# Editing a nanobody against a Curtobacterium NlpC/P60 protein

The target is an NlpC/P60 domain-containing protein from Curtobacterium.

Target sequence: MAPAPSSPSKAAGAISYARGQLGEAYVLGGAGPTTWDCSGLVMMAYSSQGIATGGHNVVWQYNYFKSIGRLVPLSQRQPGDILFYSSNGTASGAYHDSIVTSYGTMVEAARPGVGVVERAIWLPNQLMPYVARPSGSL

Starting nanobody, numbered sequentially along the chain: EVQLVESGGGLVQPGGSLRLSCAASGYTVSNLEHGWYRQAPGKGREFVAAILYGGGTAYADSVKGRFTISRDNSKNTVYLQMNSLRAEDTAVYYCAAYRGPGGSADYWGQGTQVTVSS

Nothing here is measured in a lab: every structure and every outcome is a computed prediction.

## 1. Position 98

What does Tyr98Phe do to the starting design, our first baseline? The binder's Tyr98, in CDR3, rests against the target's Arg111.

Predicted binding is much stronger, and this candidate becomes the baseline. Phe98 keeps the Arg111 contact, while the binder's Asn31 gains backbone hydrogen bonds to target Trp122 and Asn125, and its Tyr53 reaches Pro124. Losing the hydroxyl may let the binder settle differently while keeping a ring against the arginine.

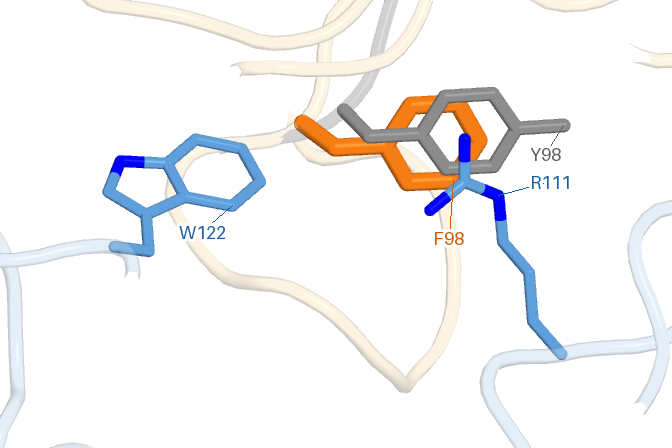
Tyr98Phe near target Arg111 and Trp122, with the old side chain gray, the new one orange and target residues blue. Dashes in these pictures mark polar contacts in a single prediction; the discussion ignores those that don't recur across predictions.

## 2. Position 53

How does Tyr53Pro fare? Tyr53, in CDR2, lies against the target's Ile121, Trp122 and Pro124.

The candidate scores far below the baseline, with no reliable binding pose. Proline removes a broad aromatic surface and restricts the backbone, and either could be the cause.

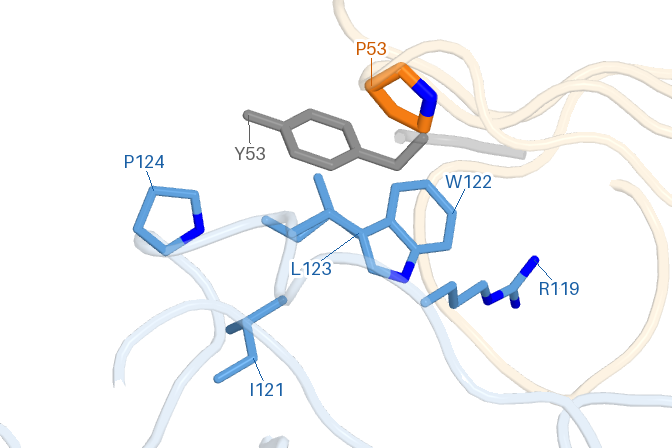
Tyr53Pro beside target Ile121, Trp122 and Pro124.

## 3. Position 52

What follows from Leu52Tyr? This CDR2 leucine contacts the target's Val114 and Arg119.

The edit is predicted to be severely damaging, and the binder cannot be placed with confidence. A long, rigid tyrosine may not fit the space that leucine fills.

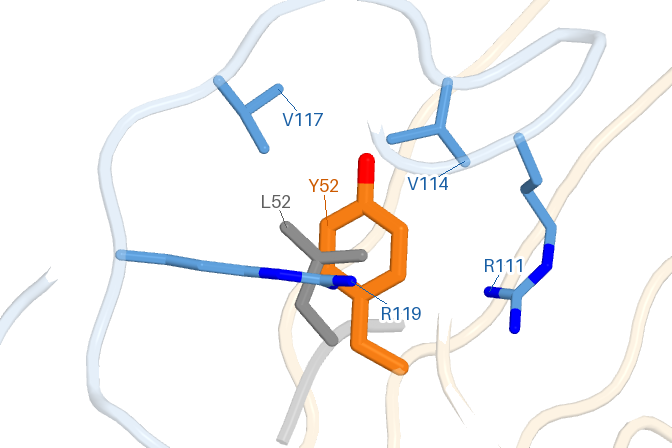
Leu52Tyr near target Val114, Val117 and Arg119.

## 4. Positions 98 and 102

What happens with Phe98Trp and Gly102Thr together? In CDR3, Phe98 leans on target Arg111, and Gly102 grazes Tyr95, His96, Ala110 and Arg111.

Predicted binding is much weaker, and no convincing complex emerges. Both edits add bulk near Arg111, so crowding is plausible, though neither can be singled out.

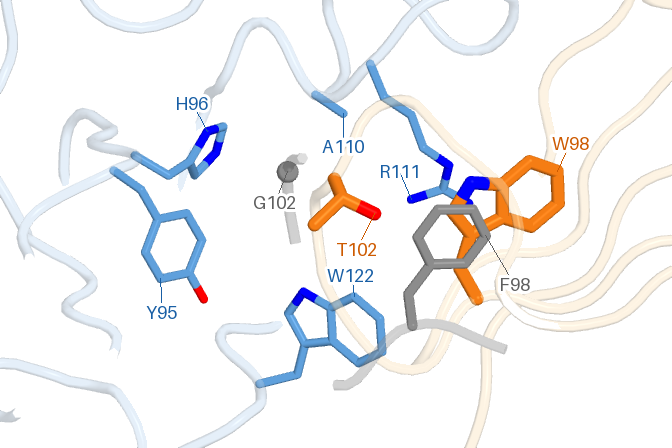
Phe98Trp and Gly102Thr among target Tyr95, His96, Ala110, Arg111 and Trp122.

## 5. Positions 100, 102 and 103

How does CDR3 respond to Gly100Arg, Gly102Ile and Gly103Pro? All three glycines brush the target's Arg111. Gly100 also skims Tyr95, Trp122 and Gln126, and Gly102 skims Tyr95, His96 and Ala110.

This candidate scores far below the baseline. Arg100 and Ile102 meet target Tyr95, Pro103 meets Pro112, and the binder's Pro101 gains Tyr95 and Leu123. However, Asn31 loses its hydrogen bonds and Tyr53 leaves Ile121. The loop may need glycine's flexibility more than it needs extra contacts.

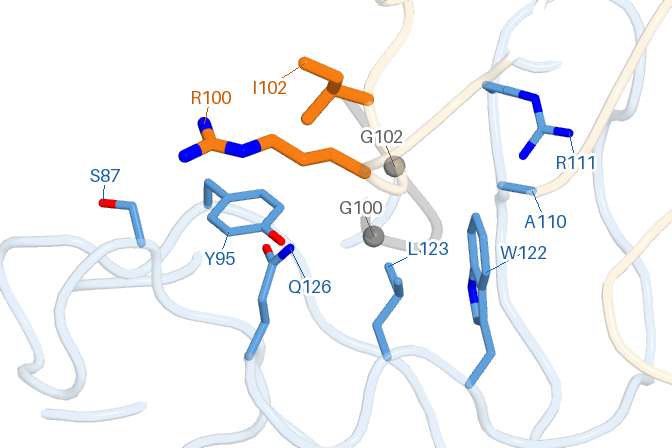
Gly100Arg and Gly102Ile near target Tyr95, Ala110, Arg111 and Trp122.

## 6. Positions 98, 99 and 100

What comes of Phe98Met, Arg99Lys and Gly100Tyr? Phe98 sits against target Arg111. Arg99 only grazes Trp122, Asn125 and Gln126, and Gly100 lightly touches Tyr95, Arg111, Trp122 and Gln126.

The set is predicted to be highly damaging, leaving the pose uncertain. Losing the ring at 98 or forcing one in at 100 could each explain this.

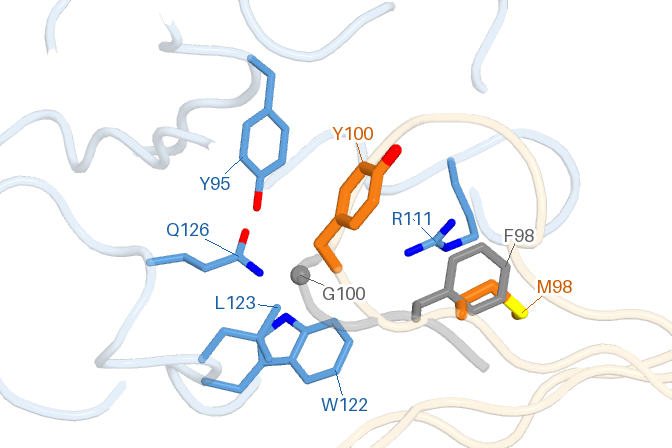
Phe98Met and Gly100Tyr near target Tyr95, Arg111, Trp122 and Gln126.

## 7. Positions 52, 98 and 99

How do Leu52His, Phe98His and Arg99Glu compare with the baseline? Leu52 contacts target Val114 and Arg119, Phe98 contacts Arg111, and Arg99 sits loosely by Trp122, Asn125 and Gln126.

Predicted binding is far weaker, with no dependable pose. Two hydrophobic contacts turn polar and a charge is reversed, so the cause cannot be assigned to one edit.

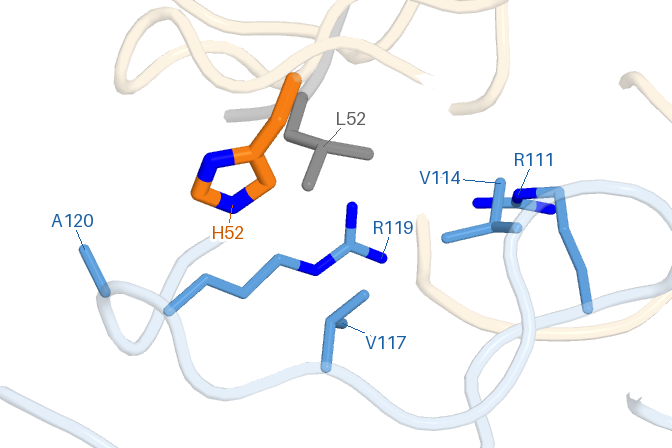
Leu52His beside target Val114, Val117 and Arg119.

## 8. Positions 31, 53 and 102

What is the effect of Asn31Gln, Tyr53Ala and Gly102Ala? Asn31, in CDR1, has backbone hydrogen bonds to target Trp122 and Asn125. Tyr53 covers Ile121, Trp122 and Pro124, while Gly102 brushes Tyr95, His96, Ala110 and Arg111.

The candidate scores far below the baseline and finds no settled pose. Loss of the Tyr53 ring would fit candidate 2, but the other edits may contribute.

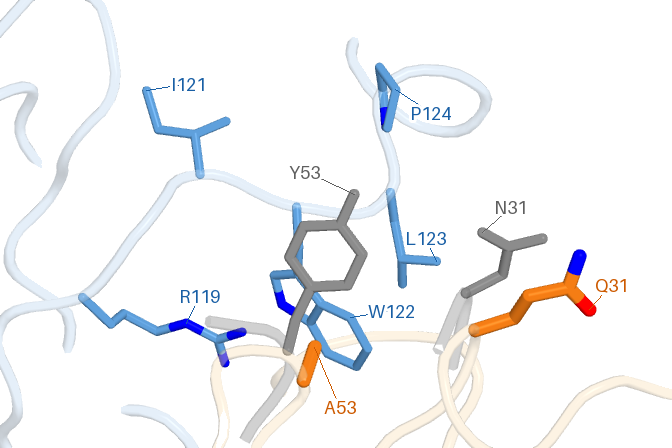
Asn31Gln and Tyr53Ala near target Ile121, Trp122 and Pro124.

## 9. Position 33

What does Glu33Asp change? Glu33, in CDR1, forms salt bridges with the target's Arg111 and Arg119 and presses against Arg111 and Trp122.

The edit is predicted to be advantageous and joins the baseline. Asp33 keeps all these contacts. The binder's Tyr53 trades Pro124 for Ala120, Pro101 gains Tyr95, and Arg99 makes a backbone hydrogen bond to Gln126. Asn31 loses its hydrogen bonds, so they appear dispensable. The shorter acid may hold both arginines with a closer fit.

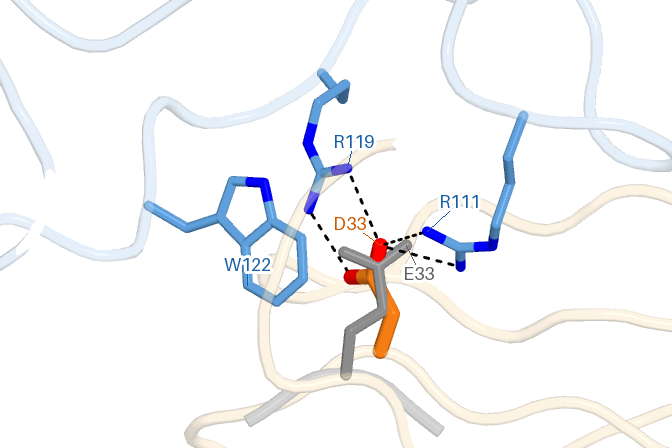
Glu33Asp with target Arg111, Arg119 and Trp122.

## 10. Position 33

Where does Asp33Trp lead? Asp33 pairs with target Arg111 and Arg119 and touches Trp122.

Predicted binding is much weaker, and no trustworthy pose remains. Tryptophan can stack with arginine, but here it probably cannot replace two salt bridges, and its bulk may add to the cost.

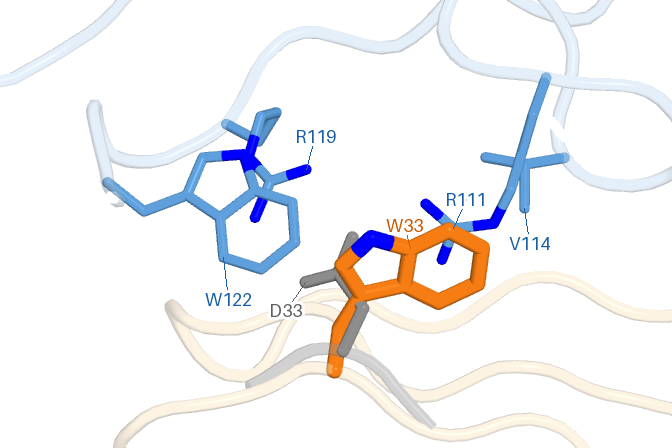
Asp33Trp overlaid on the baseline pose, near target Arg111, Arg119 and Trp122.

## 11. Position 33

And what of Asp33Leu? It replaces the same acid, between target Arg111 and Arg119, with a neutral side chain of similar shape.

It scores far below the baseline, again without a credible pose. Since both acids are accepted and both neutral residues are not, negative charge is the likely requirement.

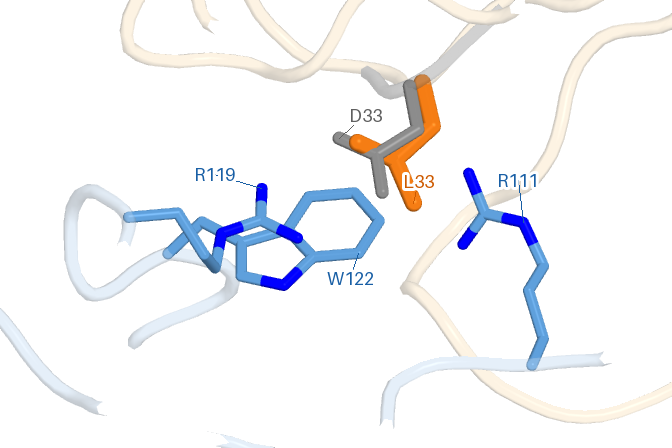
Asp33Leu overlaid on the baseline pose, near target Arg111, Arg119 and Trp122.

## 12. Positions 31, 32 and 58

What do Asn31Asp, Leu32Tyr and Ala58Asn do together? In CDR1, Asn31 and Leu32 just reach target Trp122. In CDR2, Ala58 rests on Val114.

Predicted binding is weaker. Tyr32 lies against Trp122 and Leu123, and the binder's Pro101 gains Trp122, but Asp31 only skims Trp122 and Leu123, and Asn58 only skims Val114 and Val117. Polar asparagine may suit these valines poorly, though the edits are not separated.

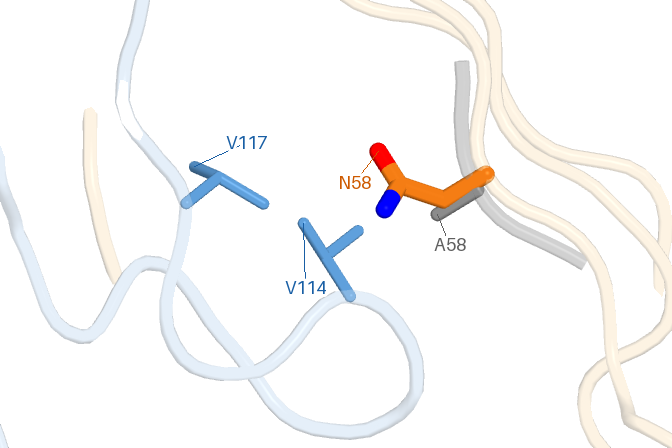
Ala58Asn beside target Val114 and Val117.

## 13. Position 31

How does Asn31Phe fare? Asn31 now makes only glancing contact with target Trp122.

The edit is predicted to be tolerated, scoring about level with the baseline, and is not carried forward. Phe31 touches Trp122 just as lightly, which suggests that this side chain lies at the margin of the interface.

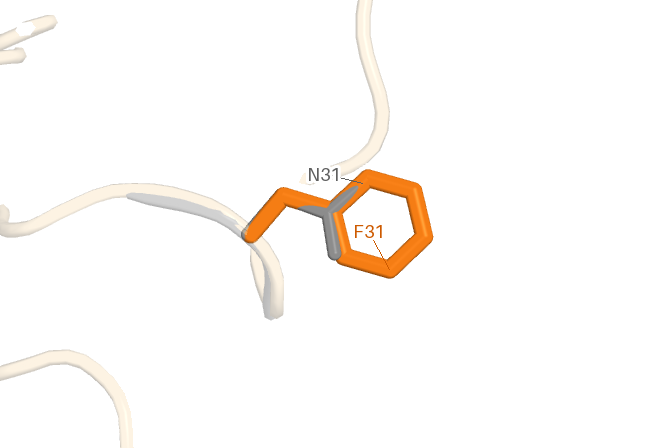
Asn31Phe, with no target residue close enough to draw.

## 14. Positions 32 and 56

What happens when Leu32Tyr is paired with Gly56Ile? Leu32 grazes target Trp122, and Gly56, in CDR2, has no lasting target contact.

The pair scores above the baseline, and both edits are kept. Tyr32 covers Trp122 and Leu123, and Ile56 settles against Arg119. The binder's Pro101 gains Trp122, while Leu52 loses Val117. Added nonpolar contact probably helps, but Tyr32 makes the same contacts in candidate 12, so it cannot take the credit alone.

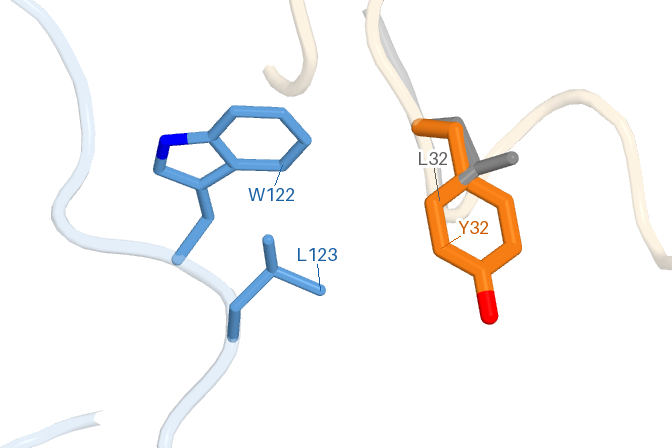
Leu32Tyr beside target Trp122 and Leu123.

## 15. Positions 53 and 58

What follows from Tyr53Ser and Ala58Tyr? Tyr53 lies against target Ala120 and Trp122, and Ala58 now only brushes Gly113 and Val114.

Together they are predicted to be severely damaging. Ser53 hydrogen-bonds to Arg119 and still touches Trp122, and Tyr58 contacts Val114 and Val117. However, Tyr32 loses Trp122, and Gly100 loses a backbone hydrogen bond to Arg111. A missing ring at 53 again fits the result, although bulk at 58 could also shift the binder.

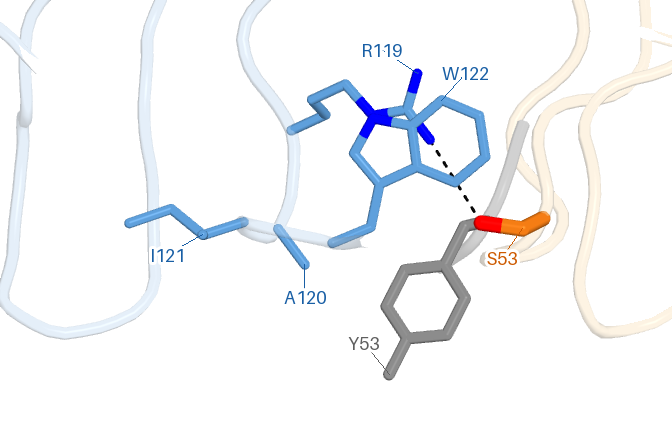
Tyr53Ser near target Arg119, Ala120 and Trp122.

## 16. Positions 30, 99 and 103

What comes of Ser30Glu, Arg99Leu and Gly103Ser? Ser30, in CDR1, has no regular target contact. In CDR3, Arg99 makes a backbone hydrogen bond to target Gln126, and Gly103 grazes Arg111.

Predicted binding is stronger, and all three edits enter the baseline. Glu30 stays clear of the target, Leu99 keeps the backbone bond, and Ser103 meets Pro112. The backbone hydrogen bond of Gly102 moves from Ala110 to Arg111. The new contact, or a more negative binder facing the target's arginines, may explain the gain, but no edit is isolated.

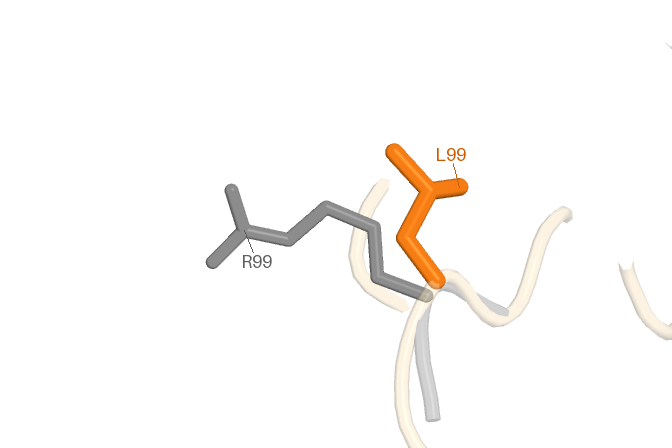
Arg99Leu, with no target residue close enough to draw.

## The resulting design

Candidate 16 is the best overall, with a confidently modelled interface and predicted binding far stronger than at the start. It carries Ser30Glu, Leu32Tyr, Glu33Asp, Gly56Ile, Tyr98Phe, Arg99Leu and Gly103Ser.

Final sequence: EVQLVESGGGLVQPGGSLRLSCAASGYTVENYDHGWYRQAPGKGREFVAAILYGGITAYADSVKGRFTISRDNSKNTVYLQMNSLRAEDTAVYYCAAFLGPGSSADYWGQGTQVTVSS

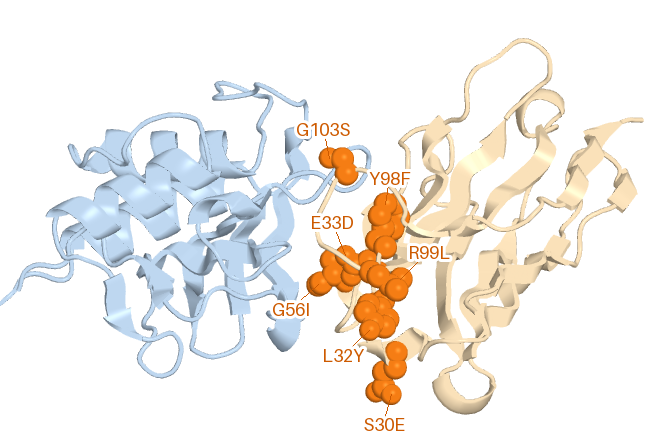
The final complex, with the target pale blue, the binder pale orange and side chains that differ from the start as orange spheres.

## What this target wants from a binder

The predictions favor an acid at binder position 33, preferably aspartate, bridging the target's Arg111 and Arg119. Around it they favor nonpolar contacts: phenylalanine at 98 against Arg111, leucine at 52 against Val114 and Arg119, and tyrosine at 53 against Trp122. Tyr32 on Trp122 and Leu123 and Ile56 on Arg119 are favored as a pair.

In the modelled CDR3, Gly100 and Gly102 bond to Arg111 through their backbones, while Pro101, never edited, contacts Tyr85, Tyr95, His96, Trp122 and Leu123. Positions 31, 99 and 103 allow some variation.

The predictions argue against neutral hydrophobic residues at 33, tyrosine at 52 and proline at 53. They also disfavor small residues at 53, larger ones at 58 and side chains at 100 or 102, though that evidence comes only from combined edits.